# Tuning a minibinder for a HAD superfamily hydrolase

The target was a putative hydrolase of the HAD superfamily, from Actinomycetes.

Target sequence: MDWIVFDYAGVISHAPPDDAGTSLVTVVGVESAAFWPAYWRRRADYDRGAVAATAYWRDVFAQLGRPFSEELVGHLVALDLGAWQEINLETLDIVDTLATRGINLAMLSNMVPEMARWTERQDWADRFRHRLLSGDLGMVKPDADIYHRTCEVLKARPGDILFIDDRADNIVAAEAVGMAGLLFTDAATLRDDLTRLLPADTEAVAR

Starting binder: SIEELLEQIAQALEDGNTEEAARLLFEAARLLRERRNRRYGYPRGAGRRIQRELAALAREIRRRRRRR

Backbone model:
């Protein structure tokens, strides 16, 4: 095991609260049931950086039959990103423990380009030797290409990588290219799982 | 359904057909992703049991494929 690779969303960050999308729905001015299908329709292209924020939001408003104003884009981007900006400090404590043990750490996350820029500016970002962010790479999980690119950047075989993600479809894809996958549910469970997977490190600490 | 695919994966593994199990697992993961992408609101950790089962099957299939 040479590398542990962390997802960001719902792993390093907290998952958004149940009402997190309310501000977006309010600004766009439609019912939630109409808004969210429009939000998701082209999201992968925005996540991979294939379209800019203005083009993405213009398409969302077009789908809804709503007048679009470019002046709203900055506000919509800020609200959308903000849902994912609360950090799970318990997960960061685990990350710090792994770094103290000399384990190589990287991040692999789907996020729009603006979120990638925000991520690169965070104090905690330097805990990860590499940050593989879909908005910079032109690729998204669970497509095989992004996992192959991860191996290339880390100069590591898939079998030397443990990939931690809260989505089973991303785990299945990582396992398919030969990485070891670990499904994240919460920090306490992650700590227990890592203790079982890395017993030599546990024995060294416990002595 | 995803549940039906889980049964088919188990049967393929019992039959020793690891590559068919892998193909079916990938299909189940795709359906799970499509179901989650149709949700209203930001993605949440729904379906924890199905997610655990898919992850465990993925791990088993990887182990069976053995390095060369």
């Amino acid at each position: 095991m040479d590398w542990i690779v962390f997802d960001y969303a719902g792993v390093i960050s907290h998952a958004p609260p149940d009402d997190a999308g309310t501000s977006l729905v309010t600004v766009v001015g439609v019912e939630s049931a109409a808004f969210w299908p429009a939000y998701w329709r082209r999201r992968a292209d925005y996540d991979r950086g294939a379209v800019a924020a203005t083009a993405y939001w213009r398409d969302v408003f077009a789908q809804l039959g709503r007048p679009f104003s470019e002046e709203l884009v900055g506000h919509l981007v800020a609200l959308d990103l903000g849902a994912w900006q609360e950090i799970n400090l318990e997960t960061l404590d685990i990350v710090d423990t792994l770094a103290t043990r000399g384990i190589n750490l990287a991040m692999l996350s789907n996020m729009v380009p603006e979120m990638a820029r925000w991520t690169e500016r965070q104090d905690w970002a330097d805990r990860f030797r590499h940050r593989l962010l879909s908005g910079d790479l032109g690729m998204v999980k669970p497509d095989a290409d992004i996992y192959h690119r991860t191996c290339e950047v880390l100069k590591a075989r898939p079998g030397d990588i443990l990939f931690i993600d809260d989505r089973a479809d991303n785990i299945v894809a990582a396992e398919a290219v030969g990485m070891a996958g670990l499904l994240f549910t919460d920090a306490a469970t992650l700590r227990d799982d890592l203790t079982r997977l890395l017993p030599a490190d546990t024995e060294a600490v416990a002595r | 359904s995803i549940e039906e695919l889980l049964e088919q994966i188990a049967q393929a593994l019992e039959d020793g057909n690891t590559e068919e199990a892998a193909r079916l697992l990938f299909e189940a993961a795709r359906l799970l992703r499509e179901r989650r992408n149709r949700r209203y609101g930001y993605p949440r950790g729904a379906g924890r049991r199905i997610q655990r089962e898919l992850a465990a099957l993925a791990r088993e299939i990887r182990r069976r494929r053995r390095r060369r």

Every structure and binding outcome here was computed, not measured in an experiment.

## Helix 3 and the loop before it

Trial 1 changed the binder's glutamine 51 to methionine, for a large predicted loss against the starting design, which served as the first reference. Gln51, on helix 3, had rested against the target's Ala168 and hydrogen-bonded to its backbone. With methionine, the binder could not be placed reliably. Methionine is similar in size but lacks the amide, which suggests that the polar tip mattered.

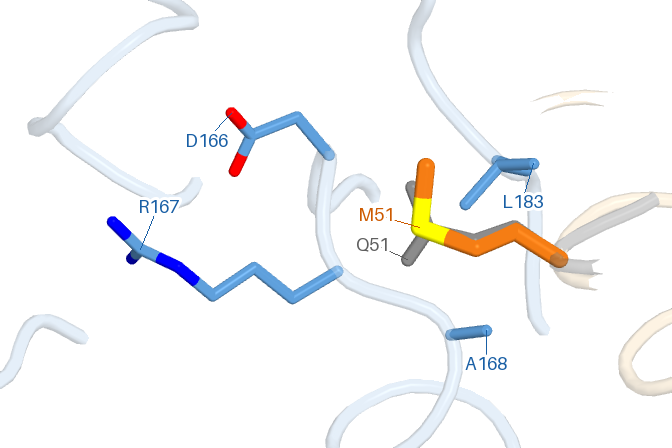
Glutamine 51 to methionine, with the old side chain in gray, the new one in orange, and target residues Asp166, Arg167, Ala168 and Leu183 in blue. In every panel, a dashed line is a polar contact in that particular model; only those that persist from model to model count as bonds in the text.

Trial 2, alanine 55 to arginine, was predicted to weaken binding greatly. The binder's Ala55 had only grazed the target's Ile171 and Leu183, and the mutant gave no dependable complex. A long, charged side chain probably fitted poorly beside those hydrophobic residues.

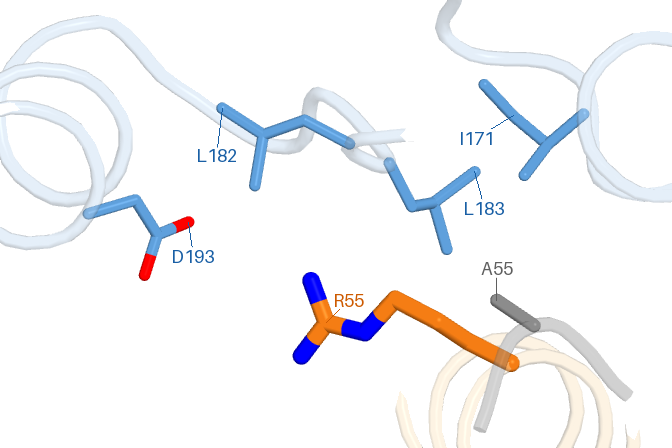
Alanine 55 to arginine, beside the target's Ile171, Leu182, Leu183 and Asp193.

In trial 3, changing tyrosine 40 to glycine in the binder's loop brought a predicted gain, and this design became the reference. Tyr40 had leaned on the target's Ala33 and Trp36, whereas glycine merely brushed Trp36. Losing contact does not explain an improvement, but glycine allows backbone angles that other residues resist, so the loop may have settled more comfortably.

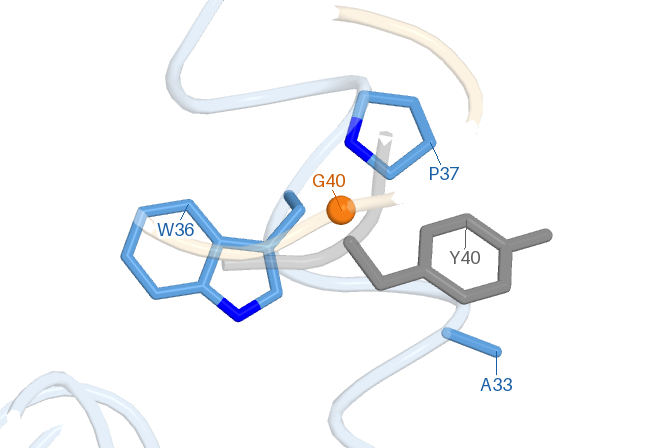
Tyrosine 40 to glycine, with the target's Ala33, Trp36 and Pro37.

Trial 4 combined glutamine 51 to tryptophan with arginine 63 to phenylalanine, and the predicted loss was large. In the reference, the binder's Gln51 hydrogen-bonded to the target backbone at Asp166 and Ala168, while Arg63 had no consistent partner. The mutant's placement was too uncertain to interpret. Given trial 1, losing Gln51 was the likelier cause, though the two mutations were not tested separately.

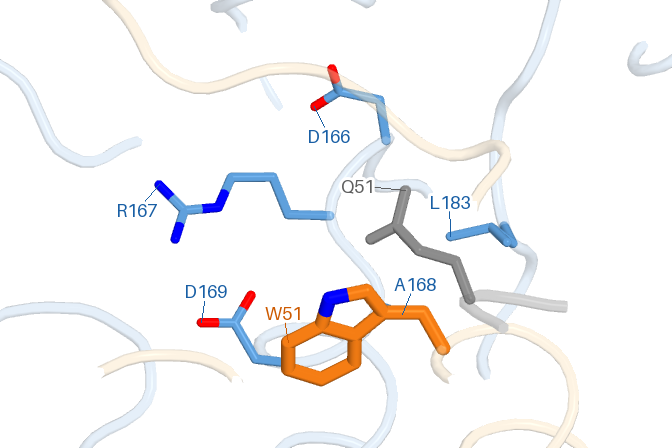
Glutamine 51 to tryptophan, near the target's Asp166 through Asp169 and Leu183.

## Polar side chains along helices 2 and 3

Trial 5 took asparagine 37 to aspartate and was predicted to weaken binding. Asn37, on the binder's helix 2, had sat against the target's Trp40; aspartate made only glancing contact with that ring and the target's Arg167. The two side chains have nearly the same shape, so the cost may have come from putting a charge beside an aromatic surface without a firm salt bridge to compensate.

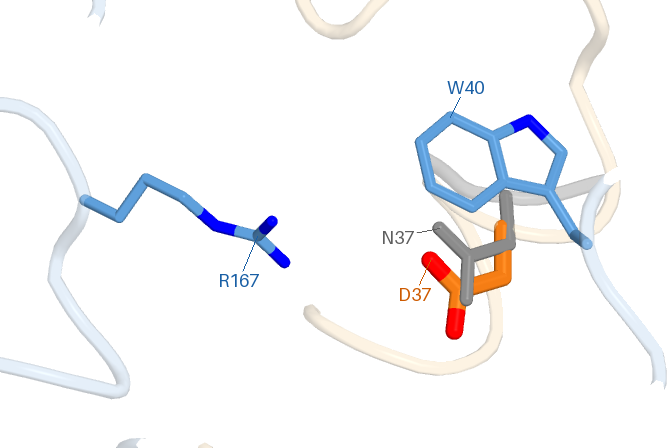
Asparagine 37 to aspartate, with the target's Trp40 and Arg167.

Arginine 52 to lysine and arginine 59 to glutamate, paired in trial 6, left predicted binding about the same, and the reference stood. Binder position 52 still skimmed the target's Leu183 and now Thr185 too. Position 59 stayed in faint contact with the target's Glu175, apparently too loosely engaged for a charge reversal to matter much.

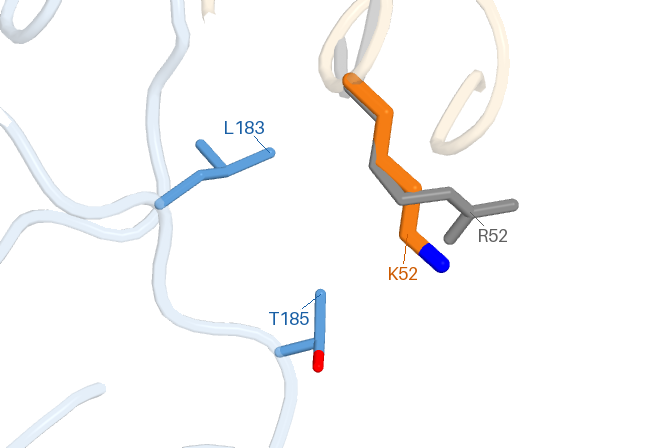
Arginine 52 to lysine, alongside the target's Leu183 and Thr185.

Trial 7, arginine 33 to lysine, made no appreciable predicted difference and was not kept. The binder's Arg33 had lain against the target's Asp169 and formed a salt bridge with it. Lysine kept the contact and the positive charge without the bridge, while the binder's Tyr42 picked up the target's Leu24. That particular salt bridge therefore seemed dispensable.

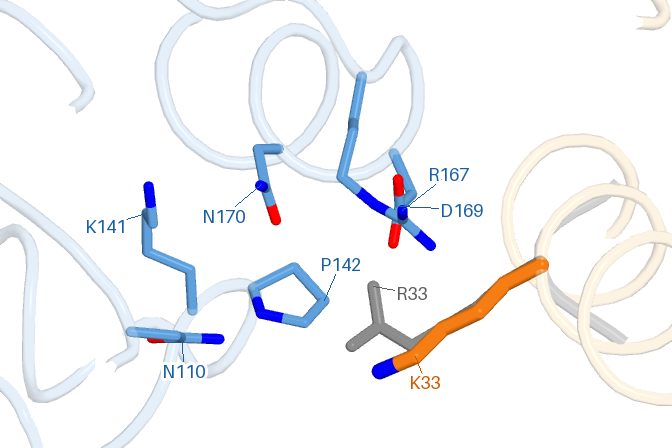
Arginine 33 to lysine, among target residues including Lys141, Pro142, Arg167 and Asp169.

Trial 8 changed arginine 52 to glutamate, with predicted binding essentially level and the reference unchanged. Glutamate settled against the target's Leu183, which arginine had hardly reached. Together with trial 6, this suggested that the sign of the charge mattered little at this binder position.

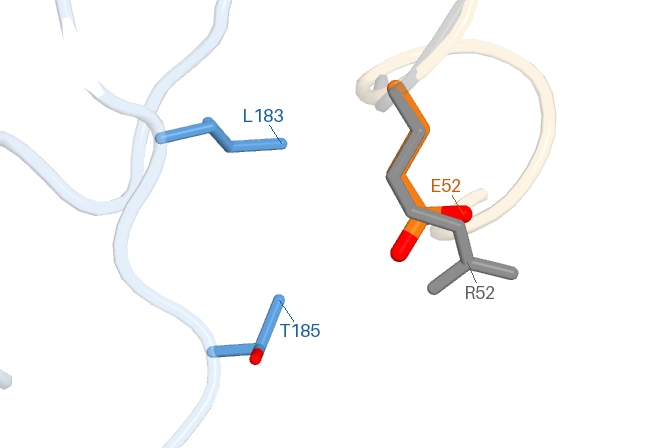
Arginine 52 to glutamate, with the target's Leu183 and Thr185.

Trial 9 paired arginine 33 to isoleucine with arginine 62 to lysine and produced a large predicted loss. The binder's Ile33 still touched the target's Asp169 but could not form a salt bridge. Its Lys62 kept a hydrogen bond to the backbone of the target's Met179, yet gave up arginine's salt bridge to Glu175 and its packing against Glu175, Gly178 and Ala180. The binder's Ala29 also came away from the target's Val172. Either mutation, or both, could have been responsible.

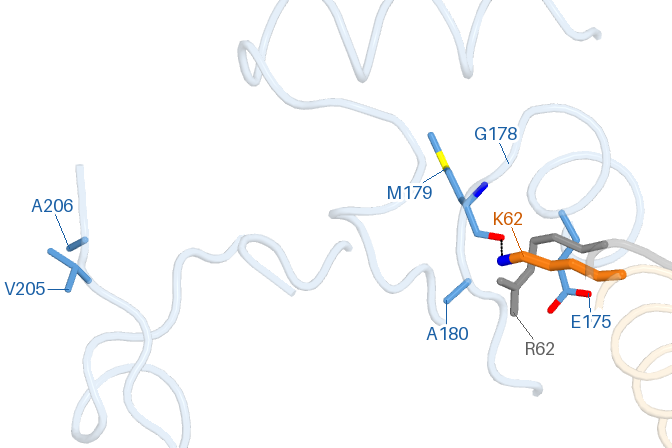
Arginine 62 to lysine, near target residues including Glu175, Gly178, Met179 and Ala180.

## The loop and the target's tryptophans

In trial 10, asparagine 37 to phenylalanine and glycine 41 to tyrosine were together predicted to weaken binding sharply. The binder's Phe37 met the target's Trp40, as asparagine had. Its Gly41 had made a backbone hydrogen bond to Trp40, a role that passed to Gly40 as the binder shifted.

The new Tyr41 took over much of the pocket used by the binder's Tyr42, including the target's Ala20, Gly21 and Trp36, and hydrogen-bonded to the target's Asp80. Tyr42 moved toward the target's Ala15 and Asp166. One tyrosine seemed mainly to displace another, perhaps at a cost to the overall fit, but neither mutation's effect was isolated.

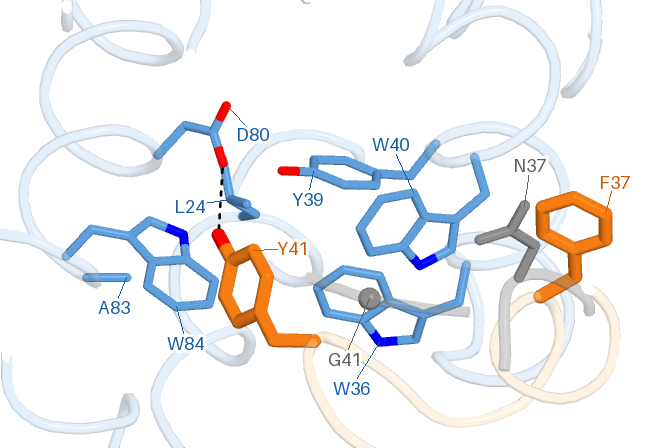
Glycine 41 to tyrosine and asparagine 37 to phenylalanine, with the old binder laid onto the new pose near the target's Trp36, Trp40, Asp80 and Trp84.

Trial 11 turned tyrosine 42 to glutamate, and predicted binding held roughly steady, leaving the reference in place. The binder's Tyr42 had nestled among the target's Pro16, Ala20, Gly21, Trp36, Ala83 and Trp84, with a hydrogen bond to Asp80. Glutamate abandoned all this and lay near the like charge of the target's Asp166. The binder's Pro43 also left the target's Trp40 and Trp84, although its Ala55 gained contact with the target's Leu183. These contacts do not explain why the change cost so little.

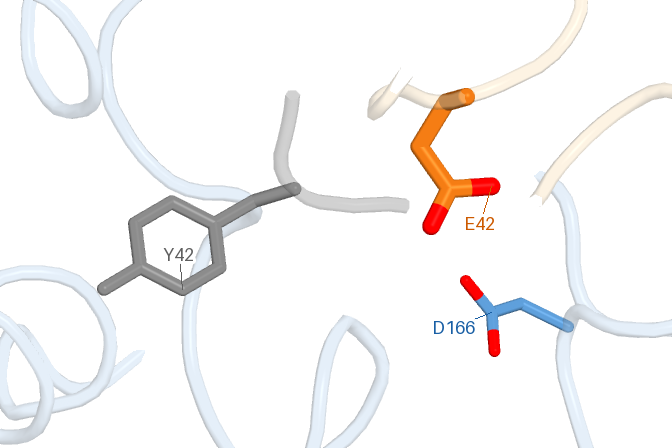
Tyrosine 42 to glutamate near the target's Asp166, with the old binder laid onto the new pose.

Leucine 32 to valine and tyrosine 42 to proline came together in trial 12, giving a large predicted loss. Binder position 32 lost its light touch on the target's Ala168, and Pro42 retained only Trp36 from the target pocket. The binder's Phe26 parted from the target's Ala176, and its Gln51 lost the hydrogen bond to the target's Asp166. Since glutamate had been tolerated, removing the tyrosine ring seemed an insufficient explanation. Proline may have constrained the loop, or valine, a weaker helix former than leucine, may have unsettled helix 2.

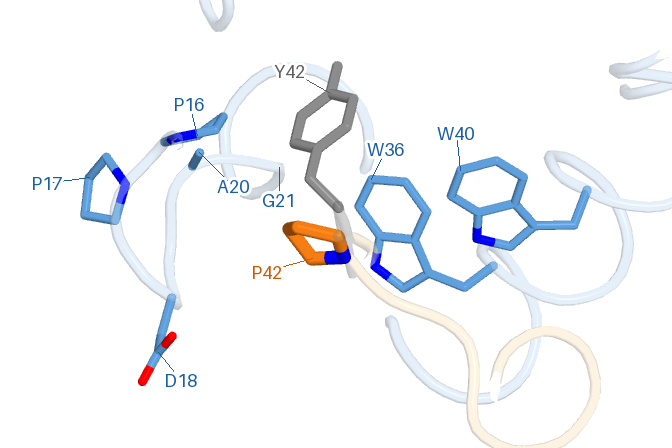
Tyrosine 42 to proline, with target residues including Pro16, Ala20, Gly21 and Trp36.

Trial 13 changed proline 43 to isoleucine and arginine 62 to leucine, and predicted binding fell steeply. The binder's Pro43 had rested on the target's Trp40 and Trp84, while its Arg62 engaged the target's Glu175 and Met179 backbone. No trustworthy arrangement emerged for the mutant. Proline rings sit well against aromatic faces, and leucine cannot reproduce arginine's polar bonds, so either mutation could have hurt.

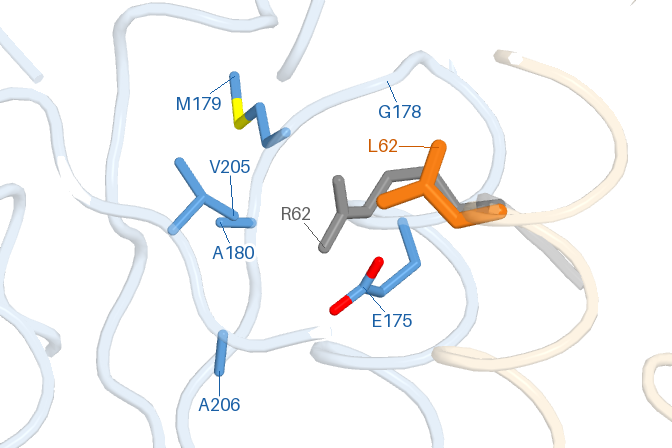
Arginine 62 to leucine, with the variant laid onto the earlier design's pose near the target's Glu175, Gly178, Met179 and Ala180.

## The helices facing the target's Val172 and Leu183

Trial 14, phenylalanine 26 to tyrosine plus glycine 41 to serine, carried a large predicted loss. Binder position 26 kept the target's Val172 and Ala176 but lost Ala173. Ser41 only brushed the target's Trp36 and Trp40, without glycine's backbone hydrogen bond to the latter. Farther away, the binder's Arg62 let go of the target's Gly178 and Met179. New contacts, including a backbone hydrogen bond from the binder's Gly40 to the target's Trp36, apparently did not compensate, and the loss could not be assigned to one mutation.

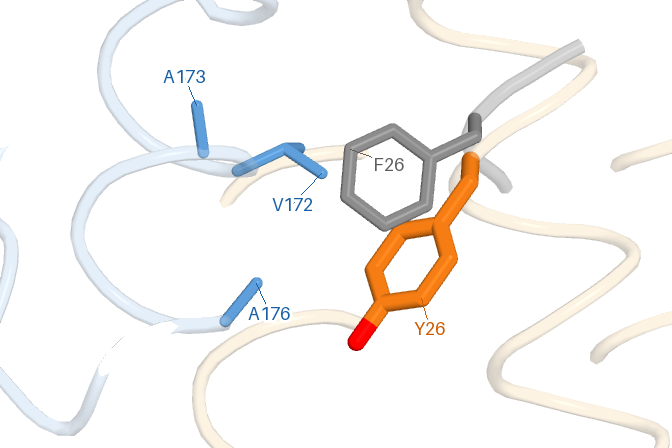
Phenylalanine 26 to tyrosine, beside the target's Val172, Ala173 and Ala176.

Changing alanine 29 to phenylalanine in trial 15 was predicted to weaken binding severely. The binder's Ala29 had fitted against the target's Asp169 and Val172. Phenylalanine reached Ala168 as well, but the binder shifted: its Leu25 and Phe26 lost the target's Val172, and Phe26 also lost Ala176. The larger ring probably wedged helix 2 out of position, outweighing a new salt bridge between the binder's Arg59 and the target's Glu175.

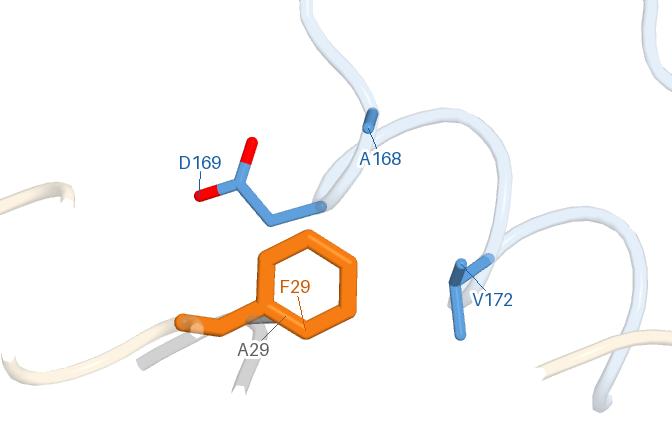
Alanine 29 to phenylalanine, with the target's Ala168, Asp169 and Val172.

Trial 16 took arginine 33 to proline, for a large predicted loss. Proline still touched the target's Asp169, without the salt bridge. The binder's Leu32 moved against the target's Ala168, while its Gln51 lost the hydrogen bond to the target's Asp166. Lysine had shed the same salt bridge harmlessly, so the likelier problem was distortion of helix 2, since proline lacks the backbone NH that helical hydrogen bonding requires.

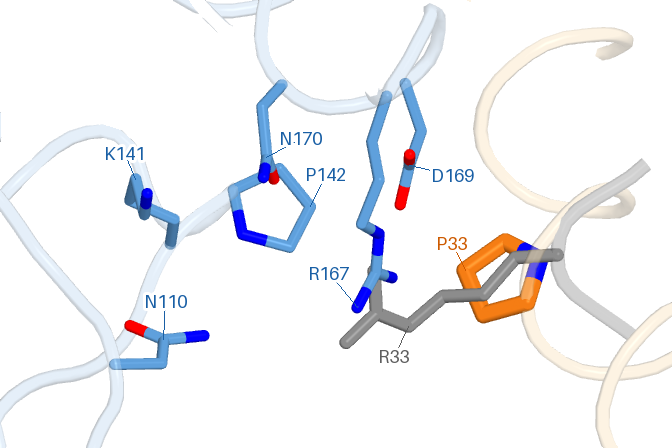
Arginine 33 to proline, among target residues including Lys141, Pro142, Arg167 and Asp169.

Trial 17 combined glycine 47 to phenylalanine with arginine 52 to isoleucine and was predicted to strengthen binding, making it the new reference. The binder's Ile52 pressed against the target's Leu183, which arginine had only skimmed, and its Tyr42 gained the target's Leu24. Loop position 47 made no lasting target contact before or after. A hydrophobic match with Leu183 was a plausible benefit, as glutamate had reached the same residue without a gain. However, Phe47 might have helped by shaping the loop, so the credit belonged to the pair.

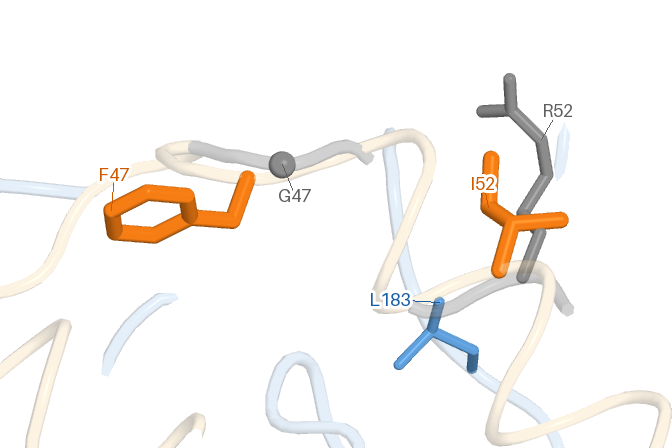
Arginine 52 to isoleucine and glycine 47 to phenylalanine, with the target's Leu183.

## The interface as a whole

The best design came from trial 17 and carried tyrosine 40 to glycine, glycine 47 to phenylalanine and arginine 52 to isoleucine. Together they gave a large predicted gain over the start, with a confidently modelled interface.

Final binder: SIEELLEQIAQALEDGNTEEAARLLFEAARLLRERRNRRGGYPRGAFRRIQIELAALAREIRRRRRRR

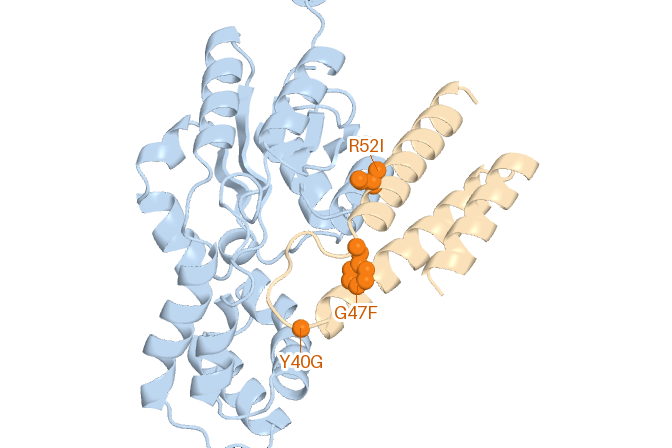
The whole final complex, with the target in pale blue, the binder in pale orange and side chains that differ from the start as orange spheres.

Along the binder's helices, the predictions favored a close fit. Small side chains suited positions 29 and 55, facing the target's Val172 and Leu183 respectively, and position 51 favored a glutamine able to hydrogen-bond to the target backbone at Asp166 and Ala168. The binder's Arg62, bridging to the target's Glu175 and bonding to its Met179 backbone, looked worth keeping, although it was only ever changed alongside another residue. Position 52 accepted either charge and did best as isoleucine, in company with Phe47.

In and around the binder's loop, the predictions favored glycine over tyrosine at 40, neutral asparagine over aspartate at 37 and, on evidence from paired mutations only, glycine at 41. Tyr42 and Pro43 covered the target's tryptophan-rich patch, though those contacts could be lost with little predicted cost. The changes to avoid were bulk at 29, a long charged residue at 55, loss of the amide at 51, and proline at 33 or possibly 42.